# Fitting a minibinder to a nematode Ig-like domain

An exposed protein strand poses a double chemical problem: its backbone needs hydrogen-bond partners, while its nonpolar side chains need shelter from water. This site, on an Ig-like domain-containing protein from Chromadorea, presented both, with charged residues nearby.

Target sequence: MNIRKHFYQTPLSENVPEGGTVHMHCSPPEGEPKVEVFWIKDGKEIERQSDSNMIIANDGSLIISAARLSDSGNYTCEARNIANKRFSDPAQIIVYGTVGRIFFFENFCCTKILD

Starting 70-residue minibinder: DMENLKSISRDKDGNVILKLKDDAGKIYTLKLTKDEKLFADGNEIKKRKDGSFIFQTDSGNKFKFEKIKQ

Structure prediction before any mutation:
Amino acid sequence: MNIRKHFYQTPLSENVPEGGTVHMHCSPPEGEPKVEVFWIKDGKEIERQSDSNMIIANDGSLIISAARLSDSGNYTCEARNIANKRFSDPAQIIVYGTVGRIFFFENFCCTKILD
Amino acid sequence: DMENLKSISRDKDGNVILKLKDDAGKIYTLKLTKDEKLFADGNEIKKRKDGSFIFQTDSGNKFKFEKIKQ
């Protein structure tokens, strides 16, 4: 019983505007028994059953709808079976907003001063 | 629609890295650390008494960084 070492596809880092959609792909290694995909944000597993804006799709992808500034973070794909687990390298997601001369990121904003 | 923001990313230490373009076209690399220090091209920008930072470009553009109140 094992999980092979290499993912066929790992999630990619990206920057998305607030309210946008993030589609993180994960094609886990093959395993015996069959592997299941889980997602980890900043070291915490993302719950599958939630009224959140996050859905784990049937193909193992993590989809974030209507992205919030608080959705920024490091996301890791986990391939798991009863015998073992494997982790992708983390993908960095930065959600940012813009209103006029202001952009928002994390818990900060930046304003271009005009005068 | 802030054309001055060319990119935003994180480095391996978790710092936020911003590429800002001034009106003269010069690109600056800003780094905001987890402990809330701001650097522009490696030079620290001191936090003001109100907790904000002001970055002034060579062309005279000014950018104010401030923490969003929760």
């Amino acid at each position: 019983m094992n999980i092979r070492k290499h993912f066929y596809q790992t999630p990619l880092s990206e920057n998305v505007p607030e309210g946008g959609t993030v589609h993180m792909h994960c094609s886990p290694p093959e395993g015996e028994p069959k592997v299941e995909v889980f997602w980890i944000k900043d070291g915490k597993e993302i719950e599958r059953q939630s009224d959140s804006n996050m859905i784990i799709a049937n193909d193992g992808s993590l989809i974030i709808s209507a992205a919030r500034l608080s959705d920024s973070g490091n996301y890791t794909c986990e391939a798991r079976n009863i015998a073992n687990k494997r982790f992708s390298d983390p993908a960095q997601i930065i959600v940012y907003g813009t209103v006029g001369r202001i952009f928002f990121f994390e818990n900060f904003c930046c304003t271009k001063i005009l005068d | 629609d802030m054309e001055n923001l060319k990119s935003i990313s994180r480095d391996k230490d978790g710092n936020v890295i911003l590429k800002l373009k001034d009106d003269a076209g010069k690109i600056y690399t800003l780094k905001l650390t987890k402990d809330e220090k701001l650097f522009a091209d490696g030079n620290e920008i001191k936090k003001r008494k109100d907790g904000s930072f002001i970055f002034q470009t060579d062309s005279g553009n000014k950018f104010k960084f401030e923490k969003i109140k929760q």

All structures and binding effects described here were computed rather than measured.

In the starting model, binder strand 6 and the following loop paired with the target backbone from N107 to I113. Binder strand 1 lay against target N15, Q92, I94 and Y96, and nonpolar side chains met target F103, F105 and F108. Each candidate was made from, and compared with, the best design so far, called the reference.

## 1. V16→I and K62→Q

With V16→I in strand 2 and K62→Q in strand 6, the candidate was expected to be a comparable binder. I16 kept the contact with target F105 and reached E106, while Q62 preserved both packing and backbone pairing with target I113, suggesting that lysine's charge was dispensable there. Binder N4 lost its hydrogen bond to target K112. The starting design remained the reference.

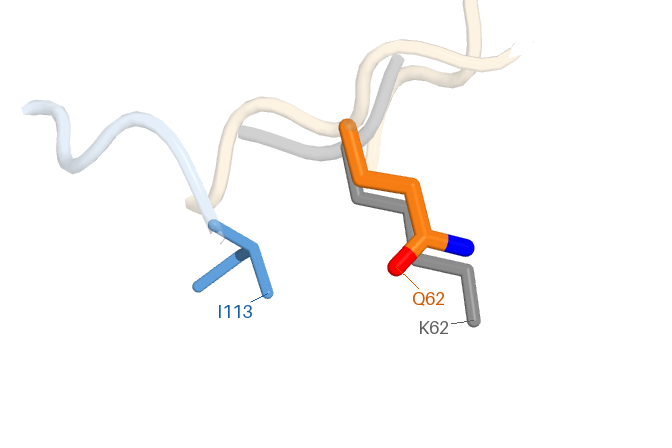
K62→Q beside target I113, with the old side chain gray, the new one orange and the target blue. In every panel, a dashed line is a polar contact in that particular model; the text counts only contacts that most of the models share.

## 2. I8→V and K62→P

Combining I8→V in strand 1 with K62→P was expected to give a weaker binder. I8 had hydrogen-bonded through its backbone to target N15 and nestled among N15, I94, Y96 and F105. The candidate could not be placed reliably, so any explanation is an inference: valine offers less nonpolar surface, and proline, lacking an amide hydrogen, tends to disrupt strand pairing. Neither change was kept.

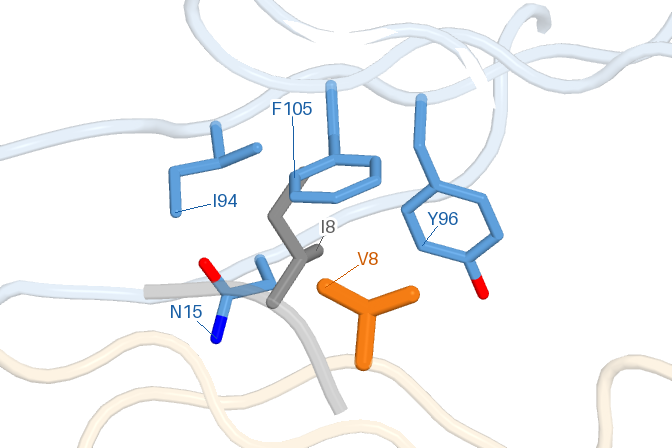
I8→V among target N15, I94, Y96 and F105.

## 3. D11→T and E66→F

The candidate carrying D11→T in strand 1 and E66→F in strand 6 was expected to be a weaker binder and was dropped. D11 had hydrogen-bonded to target Q92, and E66 to target C109. Both bonds used backbone atoms that the replacements also possess. With no dependable new structure, the contacts left the result unexplained.

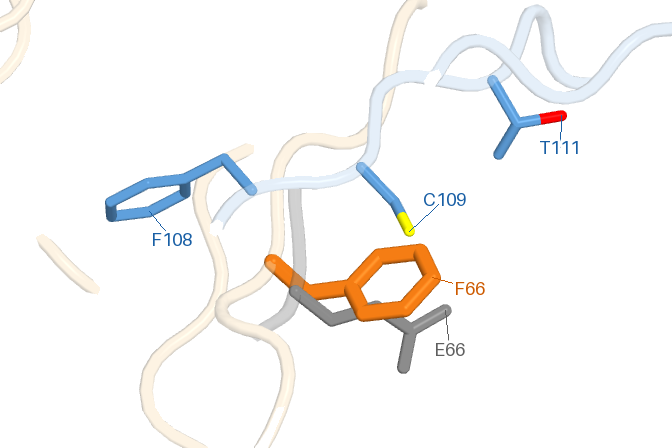
E66→F beside target F108, C109 and T111.

## 4. D1→S and S9→T

D1→S in the N-terminal loop and S9→T in strand 1 left expected binding about the same. D1 had only grazed target T98 and G100, whereas S1 hydrogen-bonded to the G100 backbone and rested against R101. Binder position 9 stayed at the fringe of target N15 and I94. The added contacts brought no evident benefit, and the reference stood.

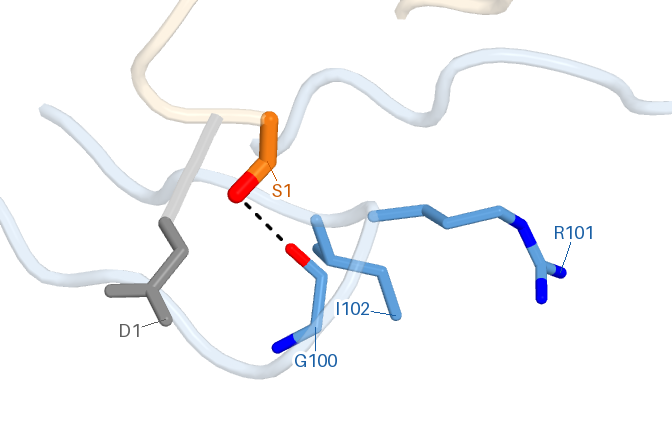
D1→S near target G100, R101 and I102, with the old binder superimposed on the new pose.

## 5. S9→P and E66→D

A weaker binder was expected from S9→P with E66→D. S9 had made little contact with the target, but it sat between the interface residues I8 and R10, where proline could distort binder strand 1. Aspartate also favors strands poorly and might have unsettled the pairing with target C109. No convincing complex emerged, and both changes were discarded.

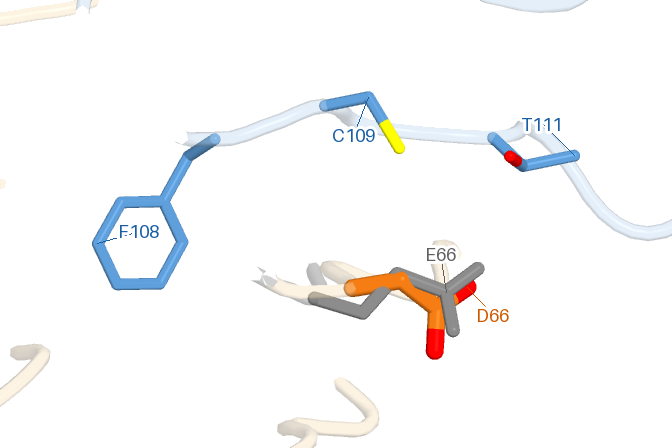
E66→D near target F108, C109 and T111, with the candidate superimposed on the reference pose.

## 6. R10→Y and D23→N

R10→Y in strand 1, together with D23→N in a loop, was expected to make a weaker binder. R10 had formed a salt bridge with target E106 and leaned on Q92 and I94, while D23 had bridged to target K112. The new arrangement was uncertain, but neutral replacements could preserve neither charge pair, a plausible cause. The reference was unchanged.

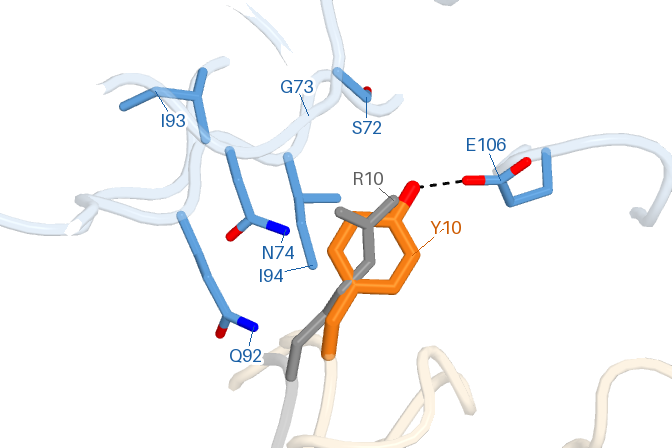
R10→Y amid target residues including Q92, I94 and E106.

## 7. D23→S and F63→M

Pairing D23→S with F63→M in strand 6 produced what was expected to be a weaker binder. Both original residues had engaged target K112, D23 through charge and F63 through packing that extended to C110. Serine lacks the charge and methionine the flat ring, so either loss might have mattered. The candidate had no trustworthy placement and was set aside.

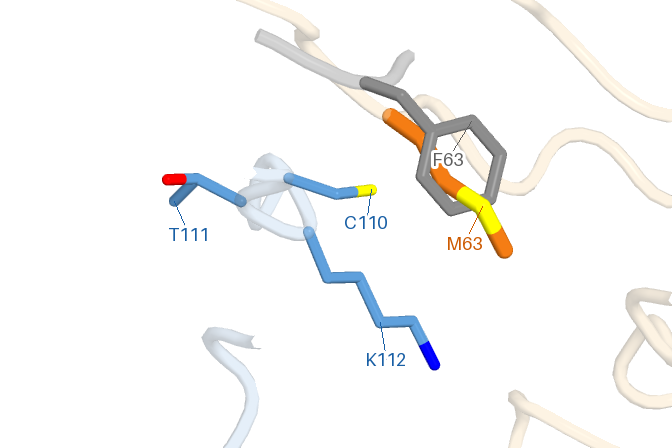
F63→M against target C110, T111 and K112.

## 8. L5→K and K67→R

After L5→K in the N-terminal loop and K67→R in strand 6, the design was expected to be a weaker binder. L5 had covered target F103, and K67 had lain against target N107 and F108. Putting a charge in place of a nonpolar contact seemed the likelier problem, although the new geometry was unresolved and arginine could not be cleared. Neither change went forward.

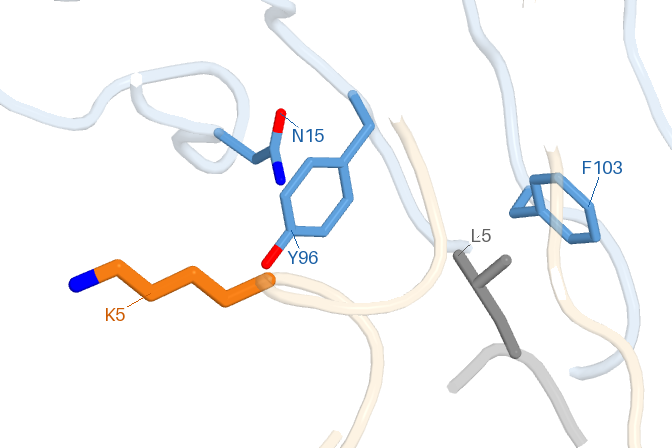
L5→K near target N15, Y96 and F103, with the candidate overlaid on the reference pose.

## 9. R10→N and K62→W

R10→N with K62→W was expected to yield a weaker binder, so the reference held. Asparagine is short and neutral, unable to reproduce the salt bridge to target E106. Tryptophan might also have fitted poorly beside target I113, where the slimmer glutamine had been tolerated. The modelled complex was too uncertain to distinguish these possibilities.

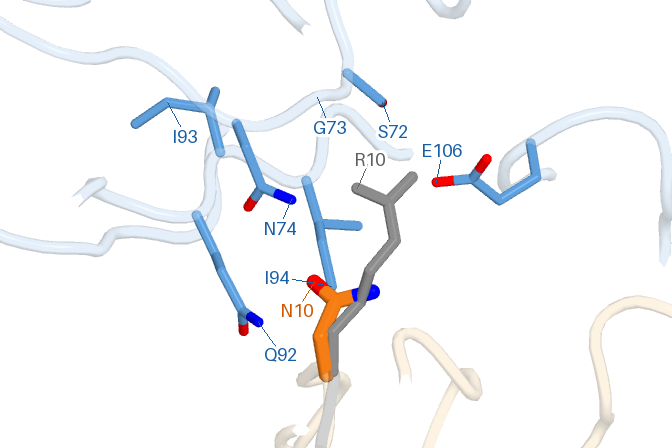
R10→N near target Q92, I94 and E106, with the candidate overlaid on the reference pose.

## 10. I8→A and K67→R

For I8→A and K67→R, the expectation was a weaker binder, and neither was retained. Alanine would fill little of the space that I8 had occupied among target N15, I94, Y96 and F105, though no reliable structure confirmed this. Both candidates that shortened I8 had now fared worse, but so had both containing R67, leaving the blame unsettled.

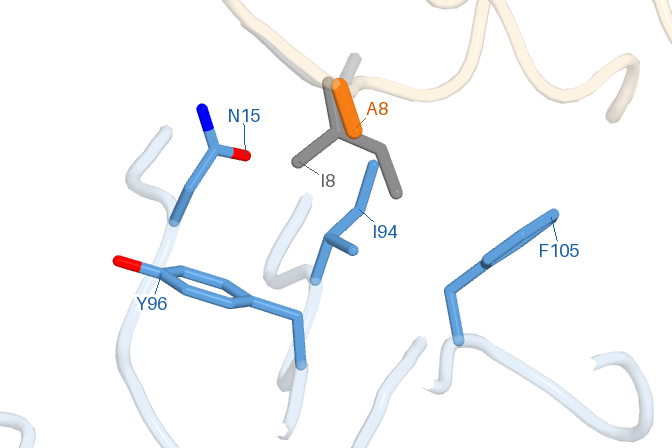
I8→A among target N15, I94, Y96 and F105, with the candidate placed on the reference pose.

## 11. F53→V and F63→H

Introducing F53→V in strand 5 alongside F63→H was expected to give a weaker binder. F53 had only brushed target F108, so shrinking it may have mattered more to the binder's own fold. Histidine is smaller and more polar than the phenylalanine that had met target C110 and K112. The candidate found no well-defined position and was rejected.

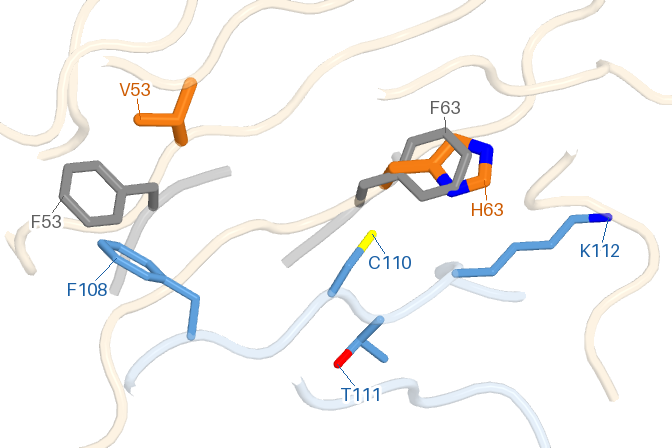
F63→H and F53→V with target F108, C110, T111 and K112.

## 12. N61→Q and F65→Y

With N61→Q and F65→Y, both in strand 6, a weaker binder was expected. N61 had been marginal to target K112, whereas F65 had pressed against target F105 and C110. Tyrosine's hydroxyl may have been costly to bury in that nonpolar setting, but the new contacts could not be established. The starting design stayed the reference.

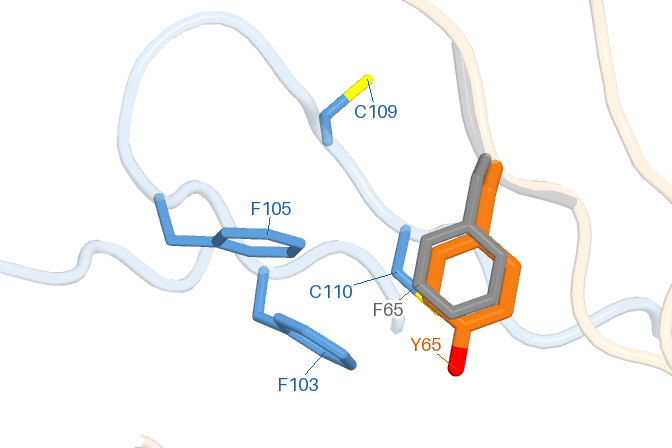
F65→Y beside target F103, F105, C109 and C110.

## 13. D23→Q and F63→M

The combination of D23→Q and F63→M was expected to be a weaker binder and was not adopted. As in candidate 7, it removed both the charge facing target K112 and the ring against C110 and K112, and gave no credible complex. A longer neutral residue at position 23 did not rescue the pair, though the individual effects remained entangled.

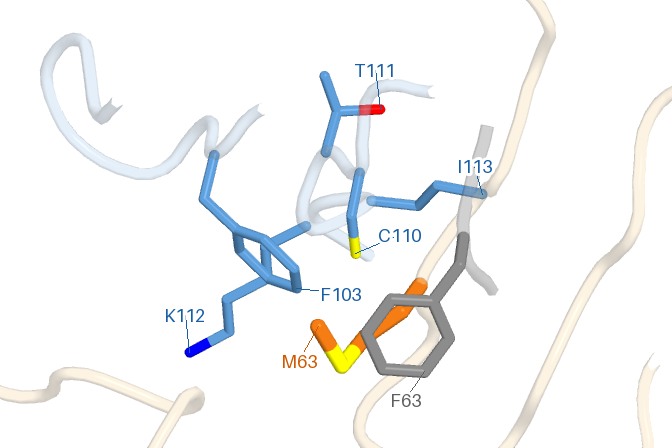
F63→M with target F103, C110, T111, K112 and I113.

## 14. L5→F and V16→I

The candidate with L5→F and V16→I was expected to be a stronger binder. F5 retained leucine's contact with target F103, and I16 again touched target E106 as well as F105. Elsewhere, binder R10 lost its packing with target I94, and binder L18 with target F105. Since V16→I had brought no gain in candidate 1, aromatic packing by F5 was the likelier explanation, although it was never tested alone. This candidate became the reference.

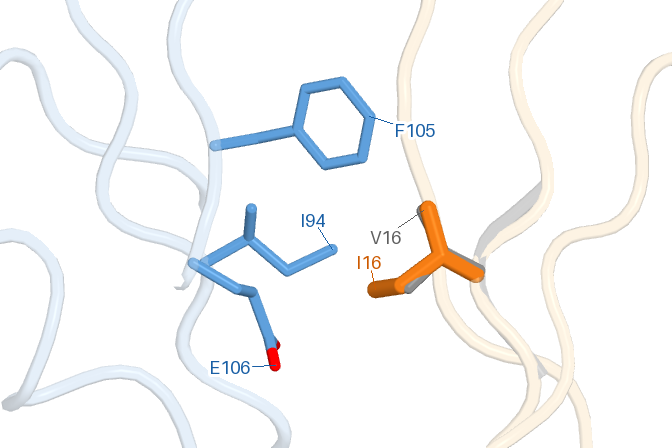
V16→I near target I94, F105 and E106.

## 15. L32→Y and E66→I

Adding L32→Y in strand 3 and E66→I was expected to make a stronger binder. L32 had touched target F105 and F108, whereas Y32 touched only F108. I66 kept the backbone pairing with target C109 but lost the packing there. Binder F5, I16 and N61 gained contacts with target T111, F108 and K112, respectively, while binder N4, I16 and E36 lost theirs with target K112, E106 and F108.

These exchanges offered no simple explanation. Unlike the phenylalanine and aspartate tried at position 66, isoleucine is β-branched and may have steadied the pairing strand, while tyrosine may have suited target F108. Both changes were carried forward.

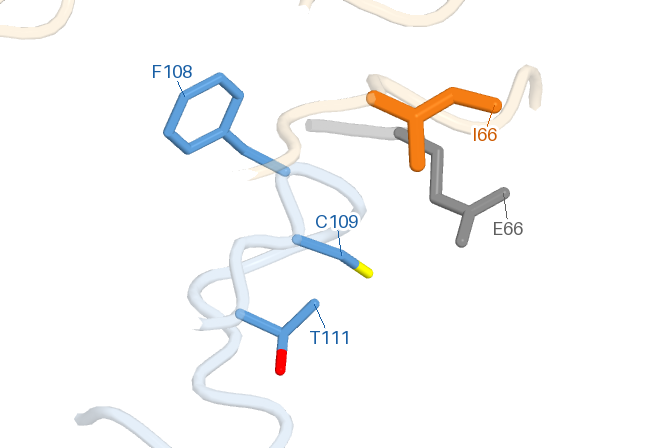
E66→I beside target F108, C109 and T111.

## 16. D1→S and M2→F

From D1→S and M2→F in the N-terminal loop, a stronger binder was expected. Position 1 merely traded a glancing contact with target Y96 for one with G100. M2 had rested on target Y96 and F103, whereas F2 spread across T98, R101 and F103. Binder F5 shifted from target C110 and T111 to N15 and Y96, and binder L18 gained contact with target F103.

D1→S had shown no benefit in candidate 4, which pointed toward the new ring without isolating its effect. Both changes joined the reference.

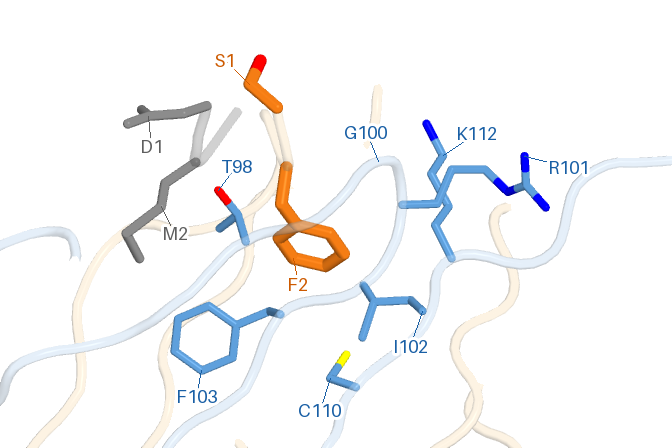
M2→F and D1→S near target T98, G100, R101 and F103, with the old binder superimposed on the new pose.

## The resulting design

Candidate 16 was the best overall and was expected to be a far stronger binder than the starting design. It carried D1→S, M2→F, L5→F, V16→I, L32→Y and E66→I, and its interface was modelled with confidence.

Final sequence: SFENFKSISRDKDGNIILKLKDDAGKIYTLKYTKDEKLFADGNEIKKRKDGSFIFQTDSGNKFKFIKIKQ

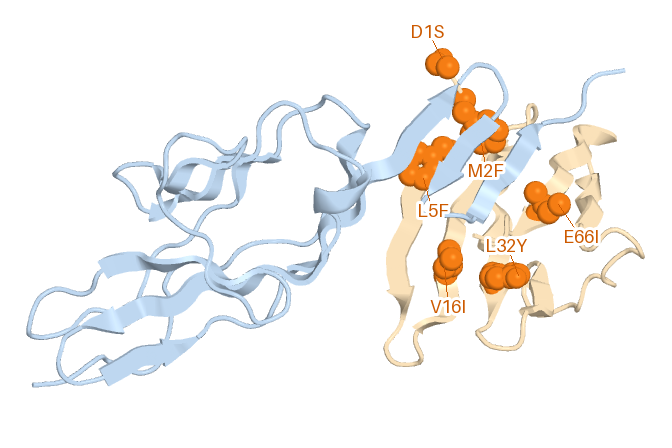
The final complex, with the target pale blue, the binder pale orange and the side chains that differ from the start as orange spheres.

## What the target asked of a binder

The predictions favored backbone pairing combined with nonpolar cover for the target's phenylalanines. Binder positions 62, 64, 66 and 68 paired with target I113, T111, C109 and N107, with lysine or glutamine acceptable at 62 and isoleucine at 66 in the best design. Aromatic residues at binder positions 2 and 5 met target F103, isoleucines at 8 and 16 covered target F105, and binder Y32 and F65 met target F108. Every favored design also kept binder R10 opposite target E106, and binder D23 and F63 against target K112.

The predictions disfavored candidates that put proline into interface strands, neutralized the salt bridges, shortened binder I8, placed lysine at position 5 or arginine at 67, replaced F63 or F65, or put phenylalanine or aspartate at 66. Because all changes came in pairs, these were patterns to avoid rather than separately demonstrated penalties.